The target was a bacterial acyl carrier protein.

Target sequence: MDRNDVSSTVFECLAAVLEIDASTISESQRFAEDLDADSIALVEFVFDLEEQFRKSAGDFAVNDDDLAELKTVGSVVDYVHAALSK

Starting antibody Fv, numbered sequentially along each chain: VH: QVQLQQSGAELVRPGTSVKVSCKASGYKTRGWLVEWIKQRPGQGLEWIGVIARLDGDTNYNEKFRVKATLTADKSSSTAYMQLSSLTSDDSAVYFCARWQFDYWGQGTLVTVSA VL: DIVMTQAAPSVPVTPGESVSISCRSSKSPVNSYGNLLKFWFLQRPGQSPQVLIYRQSIRASGVPDRFSGSGSGTAFTLRISRVEAEDVGVYYCMQKLQSSRTFGSGTRLEIK

Predicted complex (target, then binder):
């Protein structure tokens, strides 16, 4: 799955959880500071990503320790893309 | 295994407050989120709100924003819901559930009686 | 304000028949991934509710494959094939939208 496909899926999942237009999302945006995503939204977003990418990667999951370090949308795209390339 | 154990039934007077607890055990996943749901006798399910243990973030059904206050104690894995200014309309069973709704507490009956 | 409409308050059924229970939201999700924020629950008499379907169409653990979920946009449906006596209870839909959760009014399944 190339990075553009990963990015598109991440953007659409995040847009659905936040109820915003995916076209307003960019990779440089920070979840807390730029998107006003609270802890509840972030947990729901990560769960949706895990379910969505599990179909492609089988046993895909976001490690909780890694999640704490993922502050921007682009960092999540990079994380998922790297995990799917193993 | 995940269990959500709620505090026991409450019989209280109008105008007072009550605090219901929900203790999680076996719960080790990210996003320890606790959902609260009201069900009046013979009625449907009504979402009250949700609380995150990570930082105490909450989202409320606007109908309950004044009535209910959600808090959590990370050290005991316990979430709380306080209901204020009780009236007979608050008489109901109150459930807690985790955020996937795959595990529910047994319910706490609150009866508001003069 | 989001309203979840279950038009049928009750559905009588003969054991072995198939039935569908419908739910409609007053608000469309912003994209197709928003359709994945939809749930179905069963509450049997005297019990806590239990999830049957999450993410619109994924069966929860231990739920028989005779239960299936589907939908698009504002509408979603629970299908129960070969209804059994143990399926009696009240079925609730629910949608997560804008960080809130809205339950439908419930549909009671009754054996004729």
């Amino acid at each position: 799955m190339d990075r553009n496909d990963v990015s598109s899926t991440v953007f659409e999942c995040l847009a659905a959880v936040l109820e915003i237009d995916a076209s307003t999302i960019s990779e440089s945006q920070r979840f807390a500071e730029d998107l006003d995503a609270d802890s509840i939204a972030l947990v729901e977003f990560v769960f949706d990503l895990e379910e969505q990418f599990r179909k492609s990667a089988g046993d895909f999951a976001v490690n909780d320790d890694d999640l704490a370090e993922l502050k921007t949308v682009g960092s999540v795209v990079d994380y998922v893309h790297a995990a799917l390339s193993k | 295994q995940v269990q959500l154990q709620q505090s026991g039934a409450e019989l209280v007077r109008p105008g007072t407050s009550v605090k219901v607890s929900c203790k999680a055990s076996g719960y080790k996943t990210r996003g320890w989120l606790v959902e609260w749901i009201k069900q009046r006798p013979g009625q449907g399910l009504e979402w009250i709100g949700v609380i995150a243990r990570l930082d105490g973030d909450t989202n409320y059904n606007e109908k309950f924003r004044v009535k209910a206050t959600l808090t959590a104690d990370k050290s005991s894995s316990t979430a709380y819901m306080q209901l204020s200014s009780l009236t007979s309309d608050d008489s109901a069973v109150y459930f807690c559930a985790r955020w996937q709704f795959d595990y529910w507490g047994q319910g706490t009956l609150v009866t508001v009686s003069a | 304000d989001i309203v979840m409409t279950q038009a049928a308050p009750s559905v009588p059924v003969t054991p072995g028949e198939s039935v569908s229970i419908s739910c409609r939201s007053s608000k469309s999700p912003v994209n197709s991934y928003g359709n994945l924020l939809k749930f179905w629950f069963l509450q049997r008499p005297g019990q806590s509710p239990q999830v049957l379907i999450y993410r619109q169409s994924i069966r929860a653990s231990g739920v028989p494959d005779r239960f299936s979920g589907s939908g698009s946009g504002t509408a979603f449906t629970l299908r129960i094939s070969r209804v059994e006596a143990e399926d009696v209870g009240v079925y609730y839909c629910m949608q997560k939208l804008q960080s809130s959760r809205t339950f439908g009014s419930g549909t009671r399944l009754e054996i004729k």

All structures and effects on binding here came from prediction, so they are informed guesses rather than measurements.

The first mutant combined heavy G31L with light I58D and was expected to improve binding. Neither original residue had a steady contact with the target. In CDR-H1, the new Leu31 packed against the target's Asp64 and Leu67, offering a nonpolar surface where glycine had no side chain. In CDR-L2, Asp58 formed a salt bridge with target Lys55, although it also sat near the like-charged Glu51. These gains presumably outweighed the loss of heavy Arg30's packing on target Val46 and light Arg55's salt bridge to target Asp48. Either change could have been responsible, and both went into the working design.

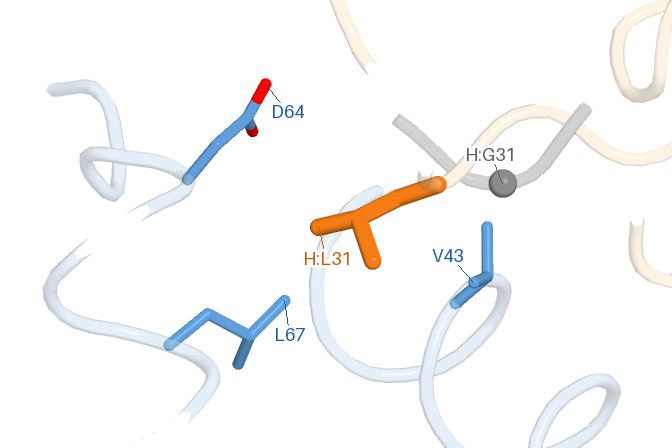
Heavy G31L with target Val43, Asp64 and Leu67, showing the old side chain in gray, the new one in orange and the target's residues in blue. These views use one predicted model apiece and draw its polar contacts as dashes; the discussion ignores those that don't recur across predictions.

Next came light L37F with light Q98R, which in terms of predicted binding was an improvement over the working design. Leu37 in CDR-L1 had only grazed target Ala16 and Asp48, whereas the larger phenylalanine packed against both and against Val17. In CDR-L3, Gln98 had contacted only target Glu19. Arginine kept the backbone hydrogen bond there, lay against target Leu18 and hydrogen bonded to the backbone of Asp36. A long, positive side chain plausibly suited these acidic loops, though the mutant did not separate its contribution from the ring's. Heavy Asn59 lost a hydrogen bond to target Asp38 along the way. Both changes were kept.

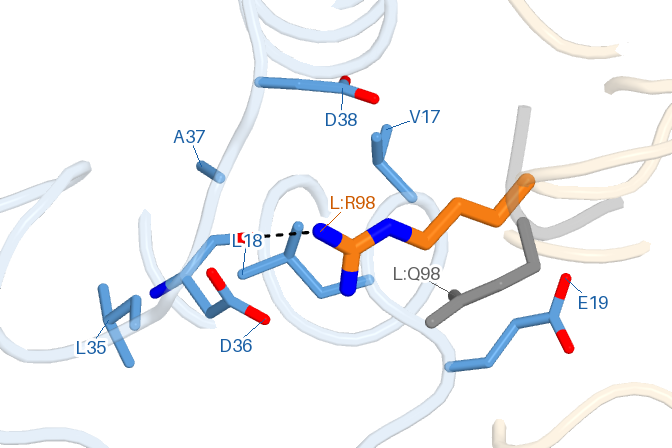
Light Q98R among target Val17, Leu18, Glu19 and Leu35 through Asp38.

The computed effect of heavy W99Y plus light S99K on binding was positive. Trp99 in CDR-H3 had packed on target Phe47, and tyrosine preserved that aromatic contact while also resting against Glu44. Elsewhere, heavy Glu35 was no longer close to the like-charged target Glu44, and light Arg98 gained a hydrogen bond to the backbone of target Leu18, while heavy Gln100 and light Phe37 each gave up some packing. Light position 99 made no steady contact as serine or lysine, although added positive charge might have helped at a distance against so acidic a protein. The pair joined the working design.

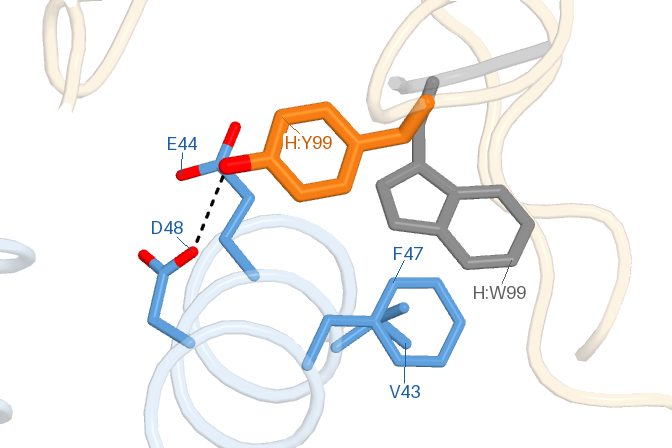
Heavy W99Y beside target Val43, Glu44, Phe47 and Asp48.

Following light N31T and light Y33N, both in CDR-L1, the modelled complex showed essentially unchanged binding. Asn31 had hydrogen bonded to the side chain and backbone of target Glu12 and touched Ala16, while threonine simply packed on Ala15. Replacing Tyr33 with the smaller asparagine left only glancing contact with target Glu12, Cys13 and Gln52. Those losses may have been offset by light Val30 reaching target Ile20 and light Arg55 recovering its salt bridge to target Asp48. The working design stayed as it was.

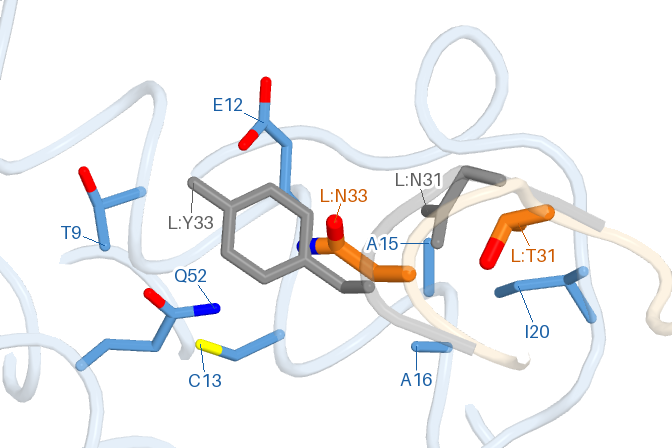
Light Y33N and N31T with target residues including Glu12, Cys13, Ala15, Ala16 and Gln52.

With heavy T29S and heavy T58A, predicted affinity seemed about the same as the working design's. Serine retained the hydroxyl of Thr29 in CDR-H1, and with it the hydrogen bond to target Asp64. Position 58 in CDR-H2 hardly reached target Ile40 as either threonine or alanine. Little had changed at the interface, and neither change was adopted.

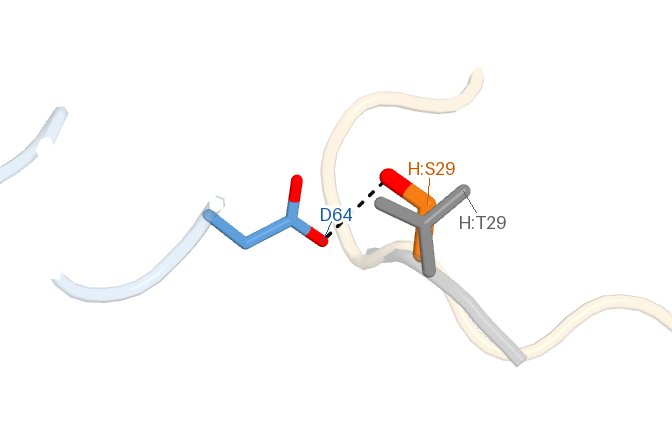
Heavy T29S next to target Asp64.

Carrying heavy T29S together with heavy A52N, the predicted complex appeared about as stable as the working design. Ala52 in CDR-H2 had only brushed target Ser39 and Ile40, and asparagine's amide added a hydrogen bond to Ser39. This time, however, Ser29 had no steady contact. CDR-H1 traded partners: heavy Arg30 and Trp32 packed on target Phe47, with Trp32 also reaching Val43, while Arg30 lost its backbone bond to target Asp64 and heavy Leu31 left target Leu67. The exchange apparently came out even, and the mutant was set aside.

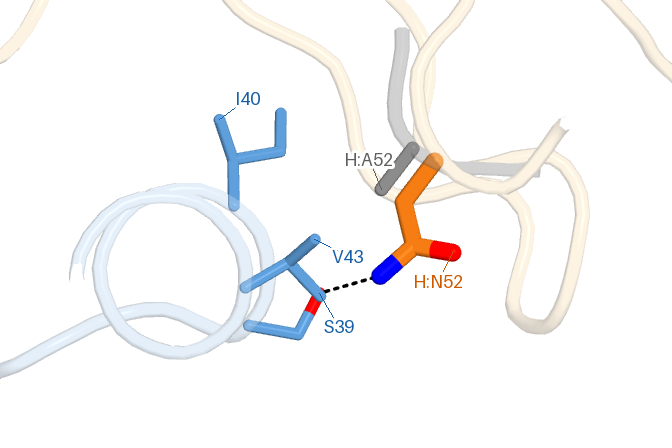
Heavy A52N near target Ser39, Ile40 and Val43.

Heavy R30K with heavy L54E was expected to leave binding much as it was. Arg30's hydrogen bond to target Asp64 came from its backbone, so lysine could make it too while preserving the charge. Position 54 in CDR-H2 had no lasting contact as leucine or glutamate, which may explain why an extra negative charge was tolerated there. Neither change was carried forward.

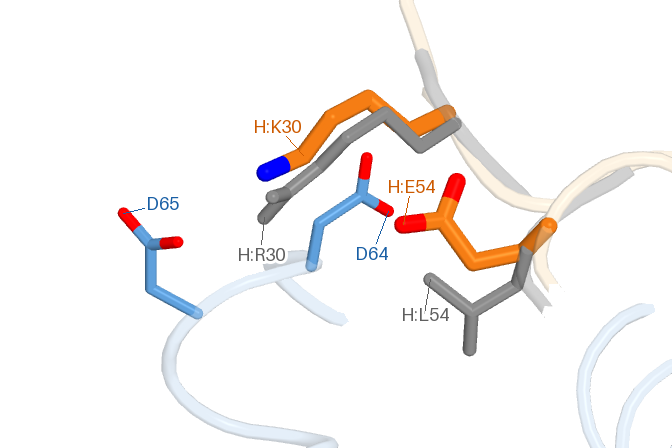
Heavy R30K and L54E, shown with target Asp64 and Asp65.

For predicted binding, heavy V34A with light N31T was neither a gain nor a loss relative to the working design. Heavy position 34 in CDR-H1 made no steady contact either way. Light Thr31 again gave up the hydrogen bonds to target Glu12 for packing on Ala15, and light Val30 again reached target Ile20. Light Tyr33, retained this time, gained a hydrogen bond to target Gln52. The bonds made by light Asn31 thus looked replaceable, but the working design was left alone.

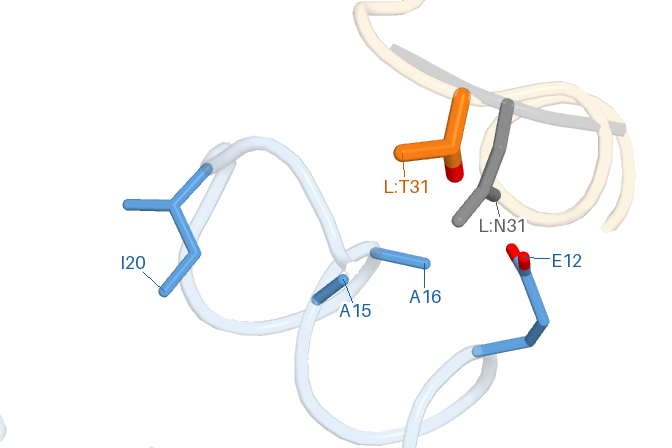
Light N31T with target Glu12, Ala15, Ala16 and Ile20.

The modelled effect of heavy A52N paired with light L97S was neutral. Asn52 once more hydrogen bonded to target Ser39, and the same CDR-H1 trade appeared, toward target Val43 and Phe47 and away from contacts at Asp64 and Leu67. Its recurrence without T29S suggested that A52N drove the rearrangement. Light Leu97 in CDR-L3 had only skimmed target Glu19 and Glu44, so serine had little to lose. Both changes were dropped.

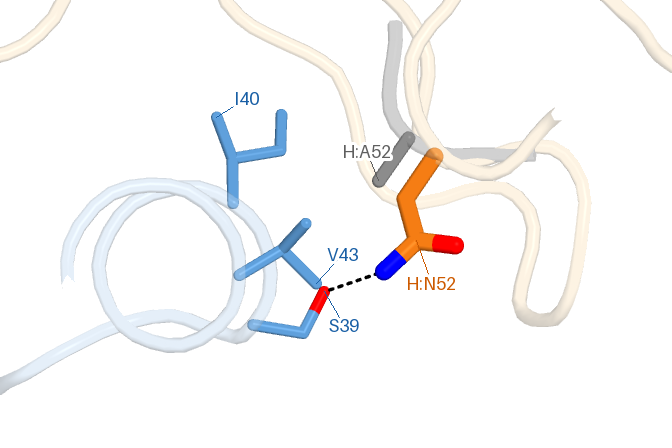
Heavy A52N alongside target Ser39, Ile40 and Val43.

After heavy D57H and heavy Q100P, the complex showed no real shift in predicted binding. Asp57 in CDR-H2 had hydrogen bonded to target Ser39, but at the price of sitting near the negative Asp38. Histidine replaced that repulsion with a hydrogen bond to Asp38 and still packed on Ile40, yet lost the Ser39 bonds. In CDR-H3, proline packed on target Phe47, which Gln100 had scarcely touched. With heavy Arg30 and light Asn31 also losing hydrogen bonds, the gains and losses seemed to cancel, and the working design stood.

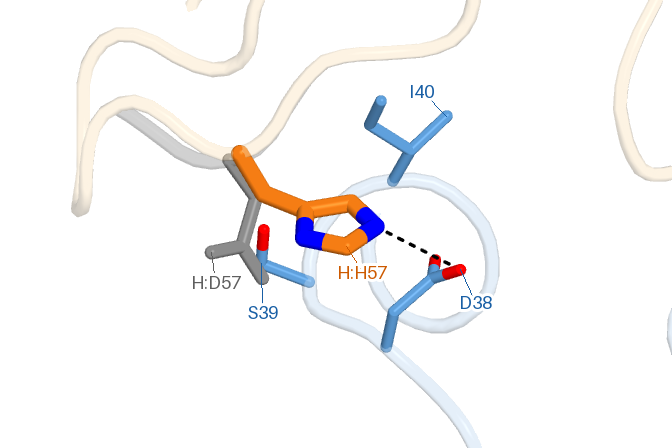
Heavy D57H facing target Asp38, Ser39 and Ile40.

The mutant with heavy D55E and heavy T58S, both in CDR-H2, seemingly matched the working design in computed affinity. The longer glutamate lay against target Ser39 instead of hydrogen bonding to it as Asp55 had, which suggested that this bond was not essential. Position 58 stayed at the fringe of target Ile40. Neither change was kept.

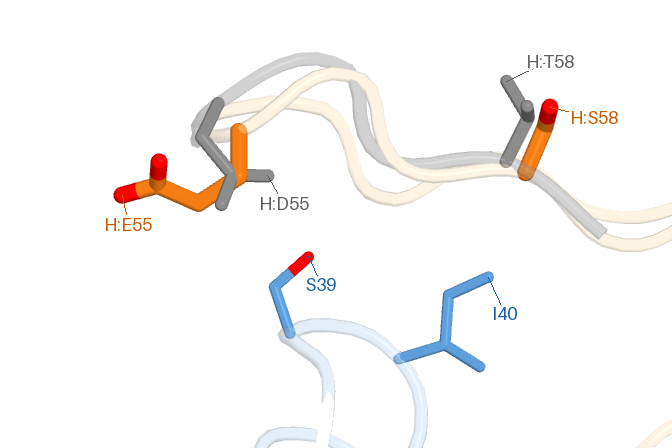
Heavy D55E and T58S near target Ser39 and Ile40.

With heavy Y27I and light R55S, the modelled complex appeared as stable as the working design. Tyr27 in CDR-H1 had only a faint contact with target Phe47, and isoleucine had no steady one. Arg55 in CDR-L2 had packed on target Glu51 and hydrogen bonded to Gln52, but also sat near the positive Lys55. Serine shed the helpful contacts and the repulsion together, while heavy Gln100 and light Leu36 picked up packing on target Phe47 and Asp48, respectively. The mutant was not taken further.

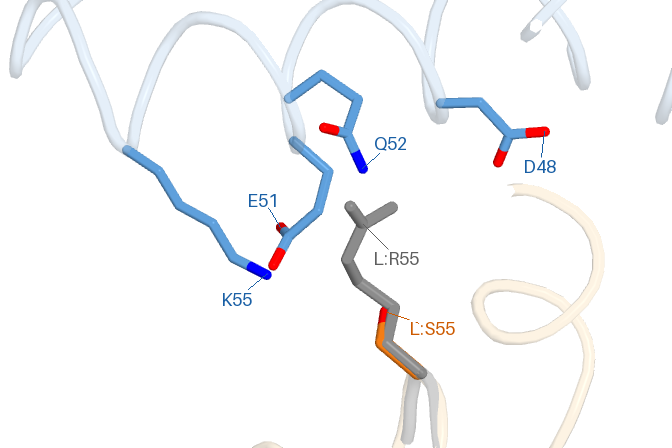
Light R55S with target Asp48, Glu51, Gln52 and Lys55.

Heavy D57M with light Y54L was expected to leave binding about the same. Methionine packed on target Asp38 and Ile40, removing Asp57's charge conflict along with its bonds to Ser39, much as histidine had. Light Tyr54, a framework residue, had rested on target Glu51, and leucine lost that contact. Neighbouring light Arg55 exchanged its hydrogen bond to target Gln52 for a salt bridge with Glu51, perhaps compensating. The working design was retained.

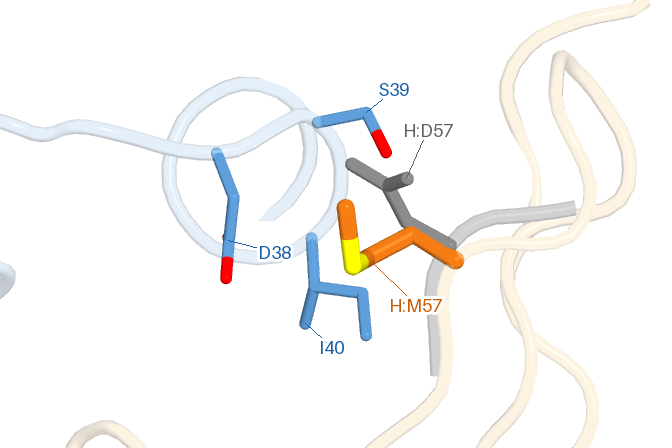
Heavy D57M beside target Asp38, Ser39 and Ile40.

In terms of predicted binding, heavy L33Y with light G34Y was a large step backward from the working design. Leu33 in CDR-H1 had packed on the hydrophobic target pair Ile40 and Val43. Tyrosine kept those contacts and even added a hydrogen bond to Glu44. In CDR-L1, Gly34 had lain just within reach of target Ala16, and its replacement found no steady partner. Meanwhile heavy Asp57 lost its packing on target Ile40, and light Val30 and Asn31 lost theirs on target Glu19 and Ala16. The bulk may have disturbed the fit, or the light loop may have needed glycine's flexibility, but the contacts did not fully explain so large a drop. Both changes were discarded.

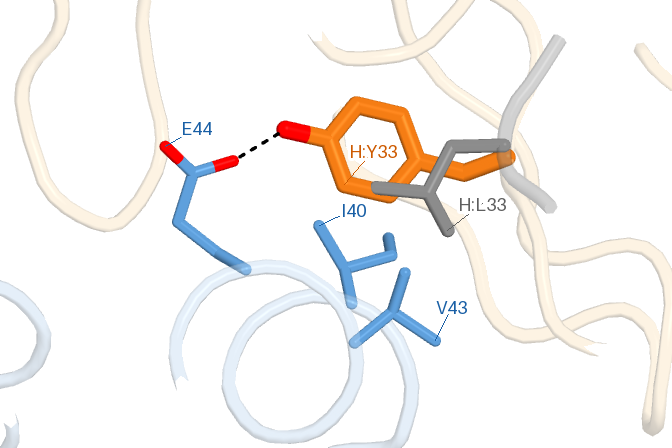
Heavy L33Y against target Ile40, Val43 and Glu44.

The predicted effect of heavy N59S plus light R101E on binding was negative. Shortening Asn59 in CDR-H2 removed most of its packing on target Ile40. In CDR-L3, Arg101 had formed a salt bridge with target Glu44, and glutamate, with the opposite charge, made no steady contact. The charge reversal was the likelier cause, although it was not tested alone, and new packing by heavy Gln100 and light Phe37 and Leu97 did not make up the difference. Neither change was adopted.

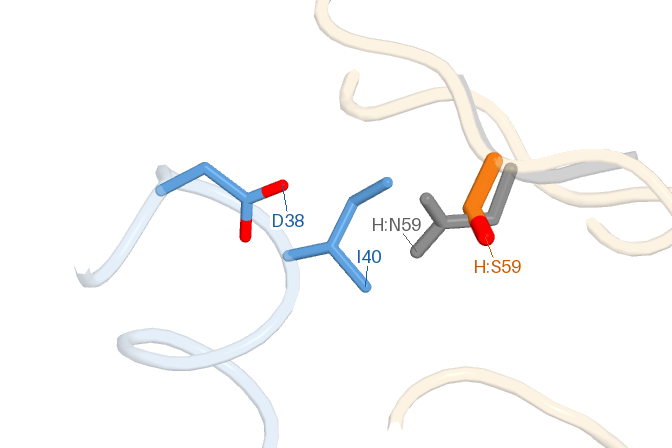
Heavy N59S near target Asp38 and Ile40.

The best design overall was therefore the third mutant, carrying heavy G31L and W99Y and light L37F, I58D, Q98R and S99K. It was predicted to bind far better than the starting antibody, with a confidently modelled interface.

Final sequence: VH: QVQLQQSGAELVRPGTSVKVSCKASGYKTRLWLVEWIKQRPGQGLEWIGVIARLDGDTNYNEKFRVKATLTADKSSSTAYMQLSSLTSDDSAVYFCARYQFDYWGQGTLVTVSA VL: DIVMTQAAPSVPVTPGESVSISCRSSKSPVNSYGNLFKFWFLQRPGQSPQVLIYRQSDRASGVPDRFSGSGSGTAFTLRISRVEAEDVGVYYCMQKLRKSRTFGSGTRLEIK

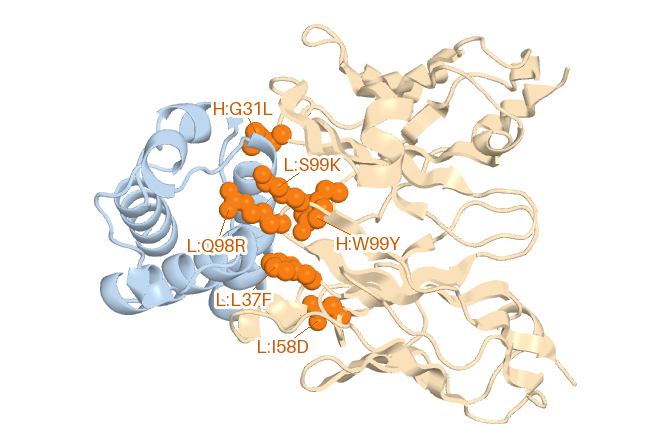
The whole final complex, with the target in pale blue, the binder in pale orange and the side chains that differ from the start as orange spheres.

Taken together, the predictions favored nonpolar packing on the target's helices, supported by well-placed charges. That meant leucine at heavy 31 for target Asp64 and Leu67, an aromatic ring at heavy 99 for target Phe47, and phenylalanine at light 37 for target Ala16 and Val17. Heavy Leu33, Val50 and Asn59 covered target Ile40. On the charged side, the favored arrangement put light Lys96 and Arg101 at target Glu44, light Arg98 along the target's Leu18, Glu19 and Asp36, and light Asp58 opposite target Lys55.

The hydrogen bonds to target Glu12 and Ser39 could be traded for other contacts with little predicted gain or cost. The combinations the predictions disfavored were bulky tyrosines at heavy 33 and light 34, and an acidic residue at light 101 together with a shorter side chain at heavy 59.